# Reading a nanobody interface, one side chain at a time

Let's begin with a glutamate. It sits on a helix of our target, a RiboL-PSP-HEPN domain-containing protein from Flavobacteriaceae, and our starting nanobody reaches it with its CDR2 loop. Every structure and outcome here is a computed prediction, untested by experiment.

Here is the target: MDVTLSVFSSNISSVLSIYQDSEKIRLENKNQLLEKLEKDANWTNSEFEQFSHYEFHFEWLLIHSLFISAYSYFENFMFSIARQIEKKTESEIKLNDIRGKGDLDCYRKYINKIGEIKAAKNDSKNWNQISEFKAIRNSIIHKYGVMDKKVNLIKKYDLYFGPSEKMIRVKNIKFLEDFCALSIEYMNEIVNEIKEKNYSS

And the starting nanobody: QVKLEESGGGLVQAGGSLRLSCAASGSSIIFYTMGWFRQAPGKEREFVADIGPSGRNTYYADSVKGRFTIYRDNYKNTVYLQMNSLKPEDTAVYYCNAKDLVTGQDYWGQGTQVTVSS

The two are predicted to dock like this:
């Protein structure tokens, strides 16, 4: 079983680079509009809409999109590991037989129970925090960003509500960086334990 | 490739405190286990502390447990070593280290001198 962090690490690196390059573009375009205003004082409706986009919408939309991408890379890597364990162990229990709280939890459970990988156990600190990011992702994708107010995630992750006061938004890049760091650490723990078990054919 | 620059070293009296900083550039530190090592004159370089990408997994040499705290700020791309209750035997050049999680490659800073006087 040949499992390495390299593809996942490369994908996460690309996600962070896209943010940095896009933020540079946002600032350049915003500054160009501001320079024109200083000279002319007359914006068209189109220019005002462009400024509003760069000033108020660009960053949180970008972070939400990049977070969804990073989460998908993480989930796909977990799936790939679960599938490779299924093939290598030839267990009578198949990945499709596992029940859980969504696909990611099913993959974790298979890796933990069938793969005998302790890093994927249910009650680890890393998995508990991953589950919080899973809940935020599910809110963004499936509930239009609506979150249950009884969950203390809004304060913990410095989320805020948009103008409708129902839909969450992330405040800055720290949210994405925290998820990326957590997912790299979690996958590294799993990959290292798999390497220690020496899953050879 | 990551480049590391330490700062915050200096002369301090025994029992005092000092905070070392390691600013990284060229790569995000989330891809590395970050750490501190030290080397006194005529001795081999020894491990002090390290910290995983999320900041939650920390390990310390026995000689510094309870006195030193490693932490990281991934947003600032910086790792810190808070050193309390300093002793003369803590006198050394302190090196920041980054170990690539994919390749295992180590990267080192130039070091910063810490001198603890009695």
């Amino acid at each position: 079983m040949d499992v390495t962090l390299s593809v996942f690490s490369s994908n996460i690196s690309s996600v962070l680079s896209i943010y940095q390059d896009s933020e540079k573009i946002r600032l350049e375009n915003k500054n160009q509009l501001l320079e024109k205003l200083e000279k002319d004082a007359n914006w068209t409706n189109s220019e005002f809409e462009q400024f509003s986009h760069y000033e108020f919408h660009f960053e949180w939309l970008l972070i939400h999109s990049l977070f969804i991408s990073a989460y998908s890379y993480f989930e796909n890597f977990m799936f790939s590991i679960a599938r490779q364990i299924e093939k290598k162990t030839e267990s009578e229990i198949k990945l499709n037989d596992i029940r859980g709280k969504g696909d990611l939890d099913c993959y974790r459970k298979y890796i933990n129970k069938i793969g005998e990988i302790k890093a994927a156990k249910n009650d680890s600190k890393n998995w508990n925090q991953i589950s919080e990011f899973k809940a935020i992702r599910n809110s963004i994708i499936h509930k239009y960003g609506v979150m249950d107010k009884k969950v203390n995630l809004i304060k913990k992750y410095d989320l805020y509500f948009g103008p409708s006061e129902k839909m969450i938004r992330v405040k800055n890049i720290k949210f994405l960086e925290d998820f990326c760091a957590l997912s790299i650490e979690y996958m590294n723990e799993i990959v290292n334990e798999i390497k220690e078990k020496n899953y050879s054919s | 490739q990551v480049k590391l620059e330490e700062s915050g070293g200096g002369l301090v009296q025994a029992g005092g405190s000092l905070r070392l900083s390691c600013a990284a550039s060229g790569s995000s530190i989330i891809f590395y286990t970050m750490g501190w090592f030290r080397q006194a004159p005529g001795k081999e370089r020894e491990f002090v502390a390290d910290i995983g990408p999320s900041g939650r997994n920390t390990y310390y040499a026995d000689s510094v447990k309870g006195r030193f705290t490693i932490y990281r700020d991934n947003y600032k791309n910086t790792v810190y070593l808070q050193m309390n209750s300093l002793k003369p035997e803590d006198t050394a050049v302190y090196y920041c280290n980054a170990k690539d999680l994919v390749t295992g490659q180590d990267y080192w800073g130039q070091g910063t001198q810490v001198t603890v006087s009695s």

Numbering runs sequentially along each chain, with no antibody scheme. That glutamate is the target's E185. Nearby, the binder's CDR1 and CDR3 rest against a mostly helical surface. Each design puts one mutation into the running best and is compared with it.

## 1. F31->L

We start in CDR1, where F31->L is predicted to weaken binding sharply. The phenylalanine lies against the target's S9, I12, S13 and I184; with leucine, the model finds no reliable placement for the binder. Leucine is hydrophobic too, so perhaps this patch needs the ring's broad, flat face.

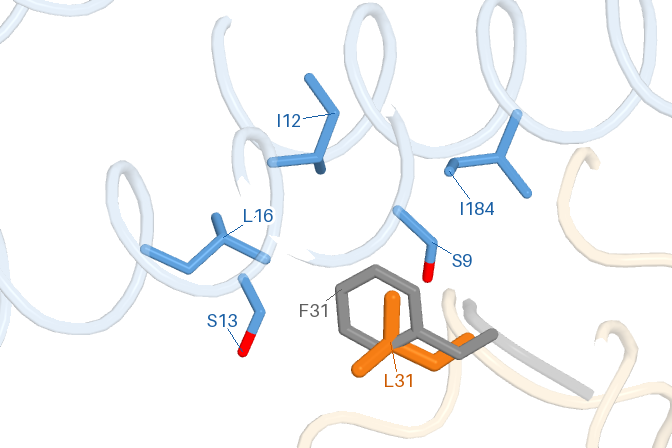
F31->L beside target S9, I12, S13, L16 and I184, with the old side chain gray, the new one orange and target residues blue. The close-ups each come from a single predicted structure, whose polar contacts are dashed; only those that persist from model to model count as bonds in the text.

## 2. S54->D

In CDR2, S54->D is strongly disfavored by the calculation. Serine hydrogen-bonds to the target's E185 through both backbone and side chain, whereas the aspartate variant has no dependable pose. A small hydrogen-bond donor suits a carboxylate, and aspartate is larger and negatively charged.

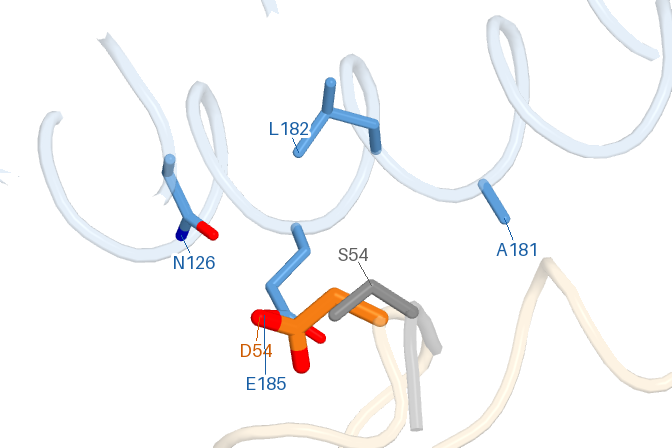
S54->D, laid onto the earlier design's pose, near target N126, A181, L182 and E185.

## 3. V102->N

Over in CDR3, V102->N is predicted to impair binding. Valine touches the target's L5 and S6, and asparagine keeps only L5. The binder's I30 picks up target L16, but apparently that cannot make up for a polar amide replacing a compact hydrophobic group.

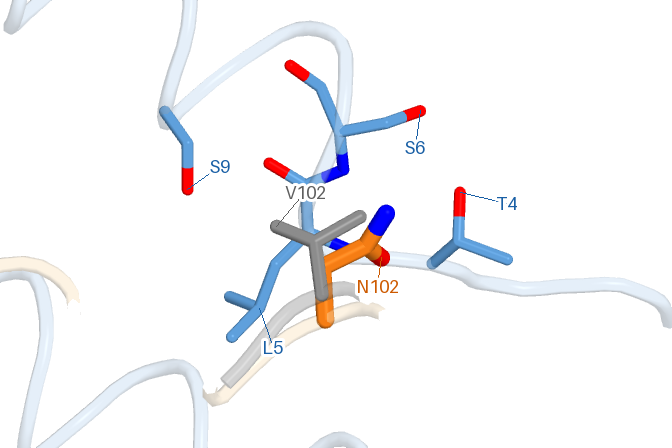
V102->N with target T4, L5, S6 and S9.

## 4. V102->I

With V102->I, the modelled interface deteriorates badly. Valine's contacts with target L5 and S6 give way to an uncertain pose, although we add just one carbon. Shape seems to matter here as well as hydrophobicity, and valine stays.

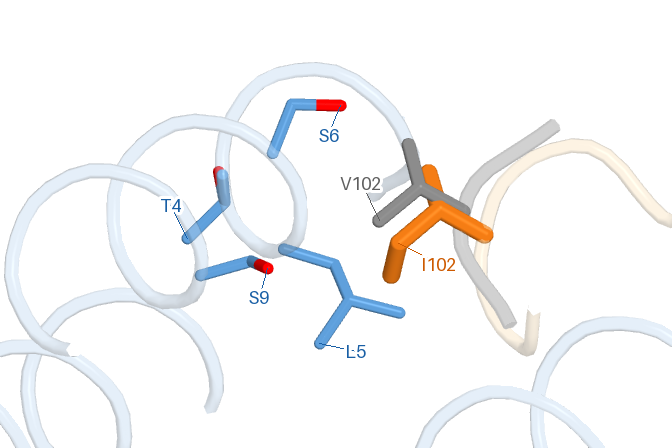
V102->I with target T4, L5, S6 and S9.

## 5. G55->S

Back in CDR2, G55->S leaves predicted binding about the same. Glycine only grazes the target's E185, and so does serine. The neighbouring binder residue S54 gains contact with target L182, without a clear benefit, so we keep glycine.

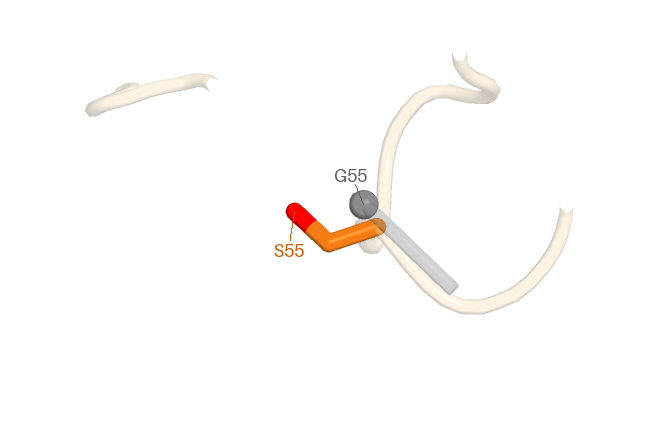
G55->S, with no target residue close enough to be drawn.

## 6. G52->L

G52->L, also in CDR2, is predicted to strengthen binding. Glycine hardly reaches the target's E185, while leucine settles against it. Remember that a glutamate has nonpolar carbons behind its charged tip, so leucine may be filling unused space alongside them.

The surroundings adjust too. The binder's I30 gains target L16 and its S54 gains L182, while its N57 loses a hydrogen bond to E189 and its R56 comes close to the similarly charged K125. This design becomes the running best.

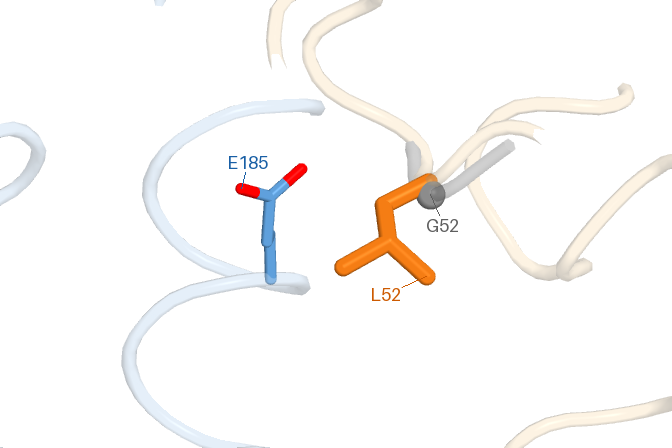
G52->L beside target E185.

## 7. R56->L

Further along CDR2, R56->L is favored by the calculation. In the running best, arginine hydrogen-bonds to the target's Q129 and makes a backbone hydrogen bond with K125, but it also rests against that lysine, positive beside positive.

Leucine gives up the hydrogen bonds and lies against both residues, and the binder's framework residue Y75 gains target K174. Plausibly, removing the repulsion while retaining close contact outweighs the lost bonds. We now carry both L52 and L56 forward.

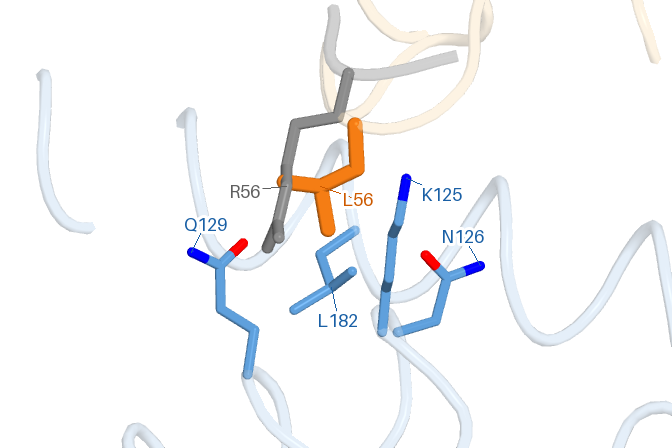
R56->L among target K125, N126, Q129 and L182.

## 8. S54->E

S54->E is predicted to impair binding severely. Serine now touches the target's L182 as well as hydrogen-bonding to E185; with glutamate, no trustworthy arrangement emerges. Both the extra length and an acid facing another acid could contribute.

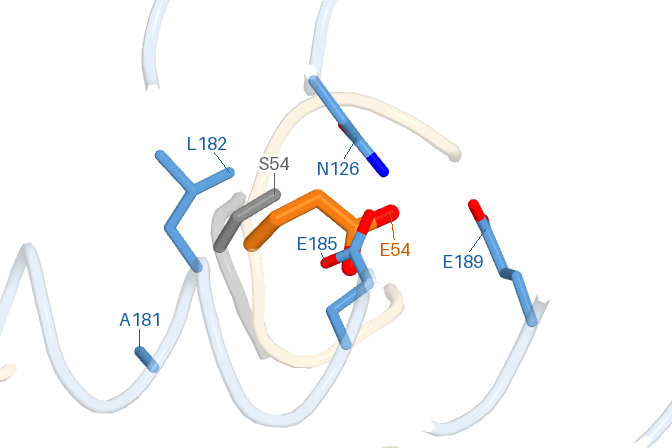
S54->E, laid onto the earlier design's pose, near target N126, A181, L182, E185 and E189.

## 9. S54->K

The opposite charge, S54->K, is also heavily disfavored by the calculation. You might imagine a salt bridge to the target's E185, yet serine's hydrogen bonds are replaced by no convincing pose at all. With both charges faring poorly, limited room is a likelier common explanation.

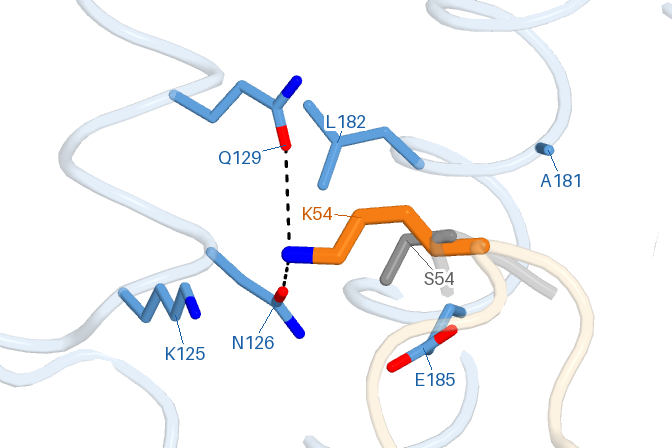
S54->K among target K125, N126, Q129, A181, L182 and E185.

## 10. L101->I

In CDR3, L101->I makes no appreciable difference to predicted binding. Leucine contacts the target's N188, and isoleucine keeps that and adds I184. Either hydrophobic shape seems acceptable, and an added contact need not mean a better design. Leucine remains.

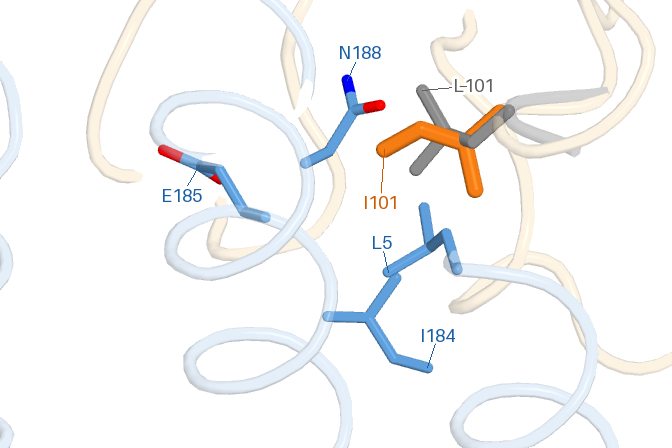
L101->I with target L5, I184, E185 and N188.

## 11. G55->D

For G55->D, the modelled interface deteriorates greatly. Glycine merely brushes the target's E185, but with aspartate the binder cannot be placed with confidence. Since serine is tolerated here, the trouble may be added bulk or negative charge near target E185 and E189.

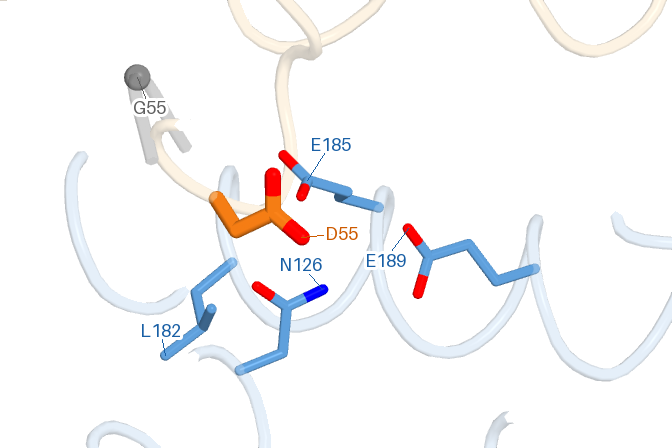
G55->D, laid onto the earlier design's pose, near target N126, L182, E185 and E189.

## 12. N57->D

N57->D, in CDR2, is predicted to weaken binding drastically. In the running best, asparagine hydrogen-bonds to the target's N126 and E185; with aspartate, the pose becomes unreliable. The shapes are nearly identical, which suggests a chemical cause: the amide can donate a hydrogen bond to E185, and a carboxylate would repel it.

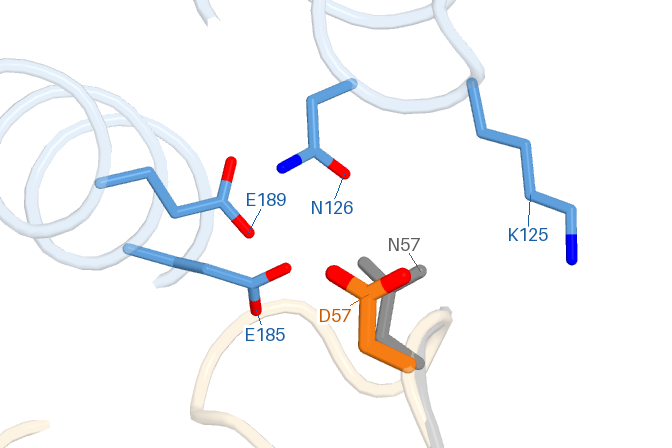
N57->D, laid onto the earlier design's pose, near target K125, N126, E185 and E189.

## 13. P53->L

The calculation strongly disfavors P53->L. This CDR2 proline nestles against the target's A181 and E185, and leucine leaves the model unsure how the proteins meet. Proline is compact and restrains the backbone, so it may be positioning the neighbouring S54.

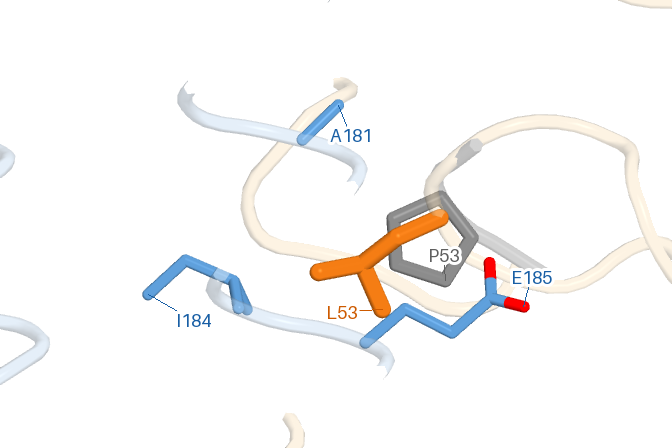
P53->L, laid onto the earlier design's pose, near target A181, I184 and E185.

## 14. S54->V

S54->V brings a steep decline in predicted binding. Serine's contacts with target L182 and E185 give way to an unresolved pose. Valine might seem a fair partner for L182, but it removes the hydroxyl and adds a branch where space appears scarce.

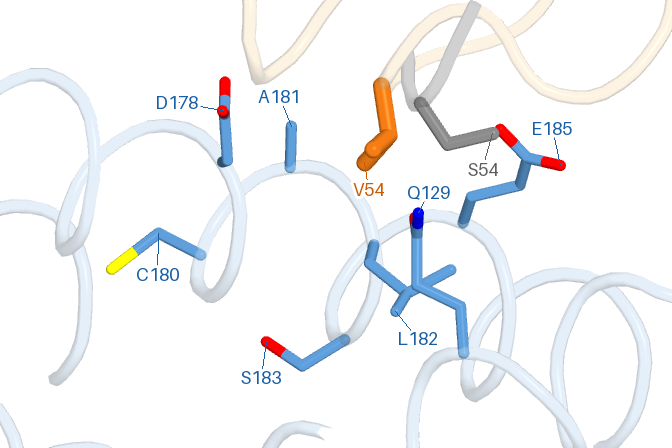
S54->V, laid onto the earlier design's pose, near target Q129, A181, L182 and E185.

## 15. P53->V

P53->V is predicted to impair binding greatly. Valine is close to proline in size, yet the fit against target A181 and E185 is replaced by no credible placement. Together with the leucine result, this hints that the ring itself matters.

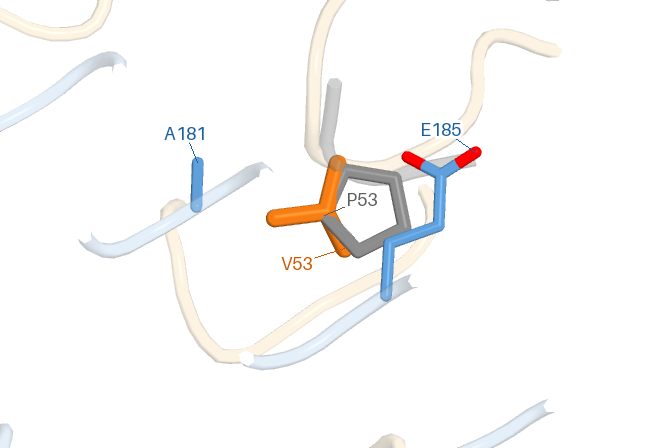
P53->V beside target A181 and E185.

## 16. S54->T

With S54->T, the modelled interface deteriorates markedly. Threonine preserves serine's hydrogen bonds to target E185 and its contact with L182, and even presses against E185, so the local contacts don't explain the result.

The losses are elsewhere: the binder's L56 leaves target Q129, its N57 loses the hydrogen bond to N126, and its Y75 leaves K174. Perhaps one extra methyl group nudges the binder out of place, consistent with every larger residue tried here faring poorly.

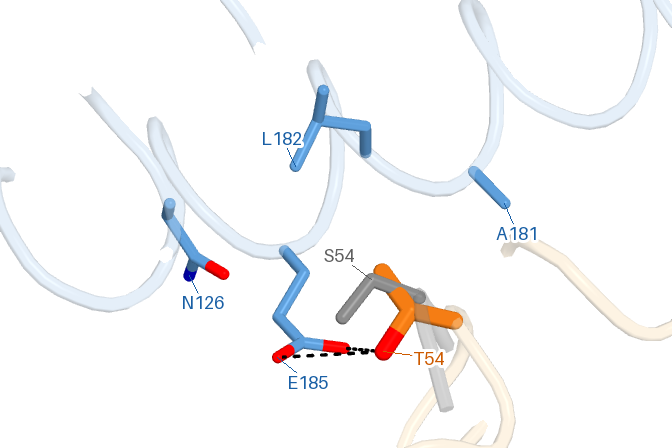
S54->T with target N126, A181, L182 and E185.

## 17. N57->T

N57->T is predicted to weaken binding substantially. Asparagine's hydrogen bonds to target N126 and E185 disappear, and threonine only skims E185. The pose shifts, separating the binder's L56 from target Q129 and its Y75 from K174. The position seems to need the amide's reach as well as its ability to donate.

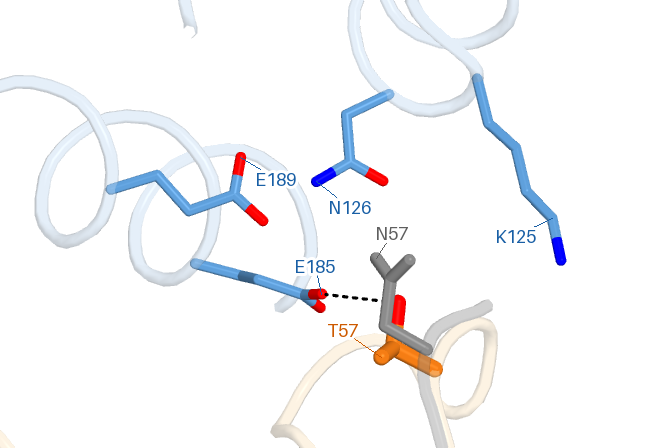
N57->T with target K125, N126, E185 and E189.

## 18. I30->G

In CDR1, I30->G is sharply disfavored by the calculation. Isoleucine covers the target's L16, C180 and A181, and without it no firm pose is found. Glycine removes that hydrophobic surface and probably loosens the loop.

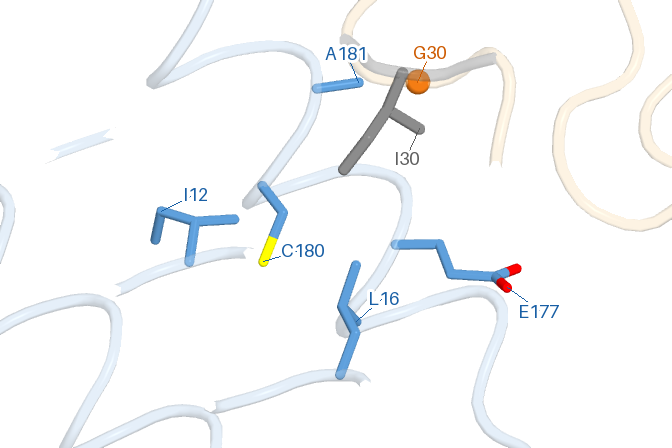
I30->G, laid onto the earlier design's pose, near target I12, L16, E177, C180 and A181.

## What this target wants

The best design overall combines G52->L and R56->L. It is predicted to bind far better than the start, and its interface is modelled with confidence.

Here is its sequence: QVKLEESGGGLVQAGGSLRLSCAASGSSIIFYTMGWFRQAPGKEREFVADILPSGLNTYYADSVKGRFTIYRDNYKNTVYLQMNSLKPEDTAVYYCNAKDLVTGQDYWGQGTQVTVSS

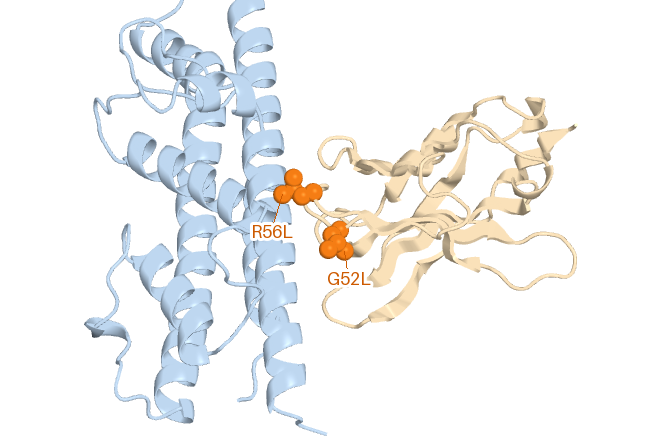
The whole final complex, with the target pale blue, the binder pale orange and side chains that differ from the start as orange spheres.

So what do the predictions favor? Around the target's E185, they favor a closely fitted CDR2: leucine at 52 for contact, proline at 53 probably for shape, a small serine donor at 54, and asparagine at 57, which also reaches target N126. At binder position 56, they prefer leucine to arginine against target K125 and Q129.

In CDR1, they favor a substantial hydrophobic I30 against target L16, C180 and A181, and an aromatic F31 against I12, S13, L16 and I184. In CDR3, valine suits position 102 beside target L5 and S6, while 101 accepts leucine or isoleucine near N188. The binder's Y75 contacts target I173 and K174, though its importance is untested.

The predictions argue against acids at binder positions 54, 55 and 57, anything larger than serine at 54, replacing P53, and shrinking I30 or F31. Even conservative swaps call for care, since a single added carbon at 54 or 102 is enough to impair predicted binding severely.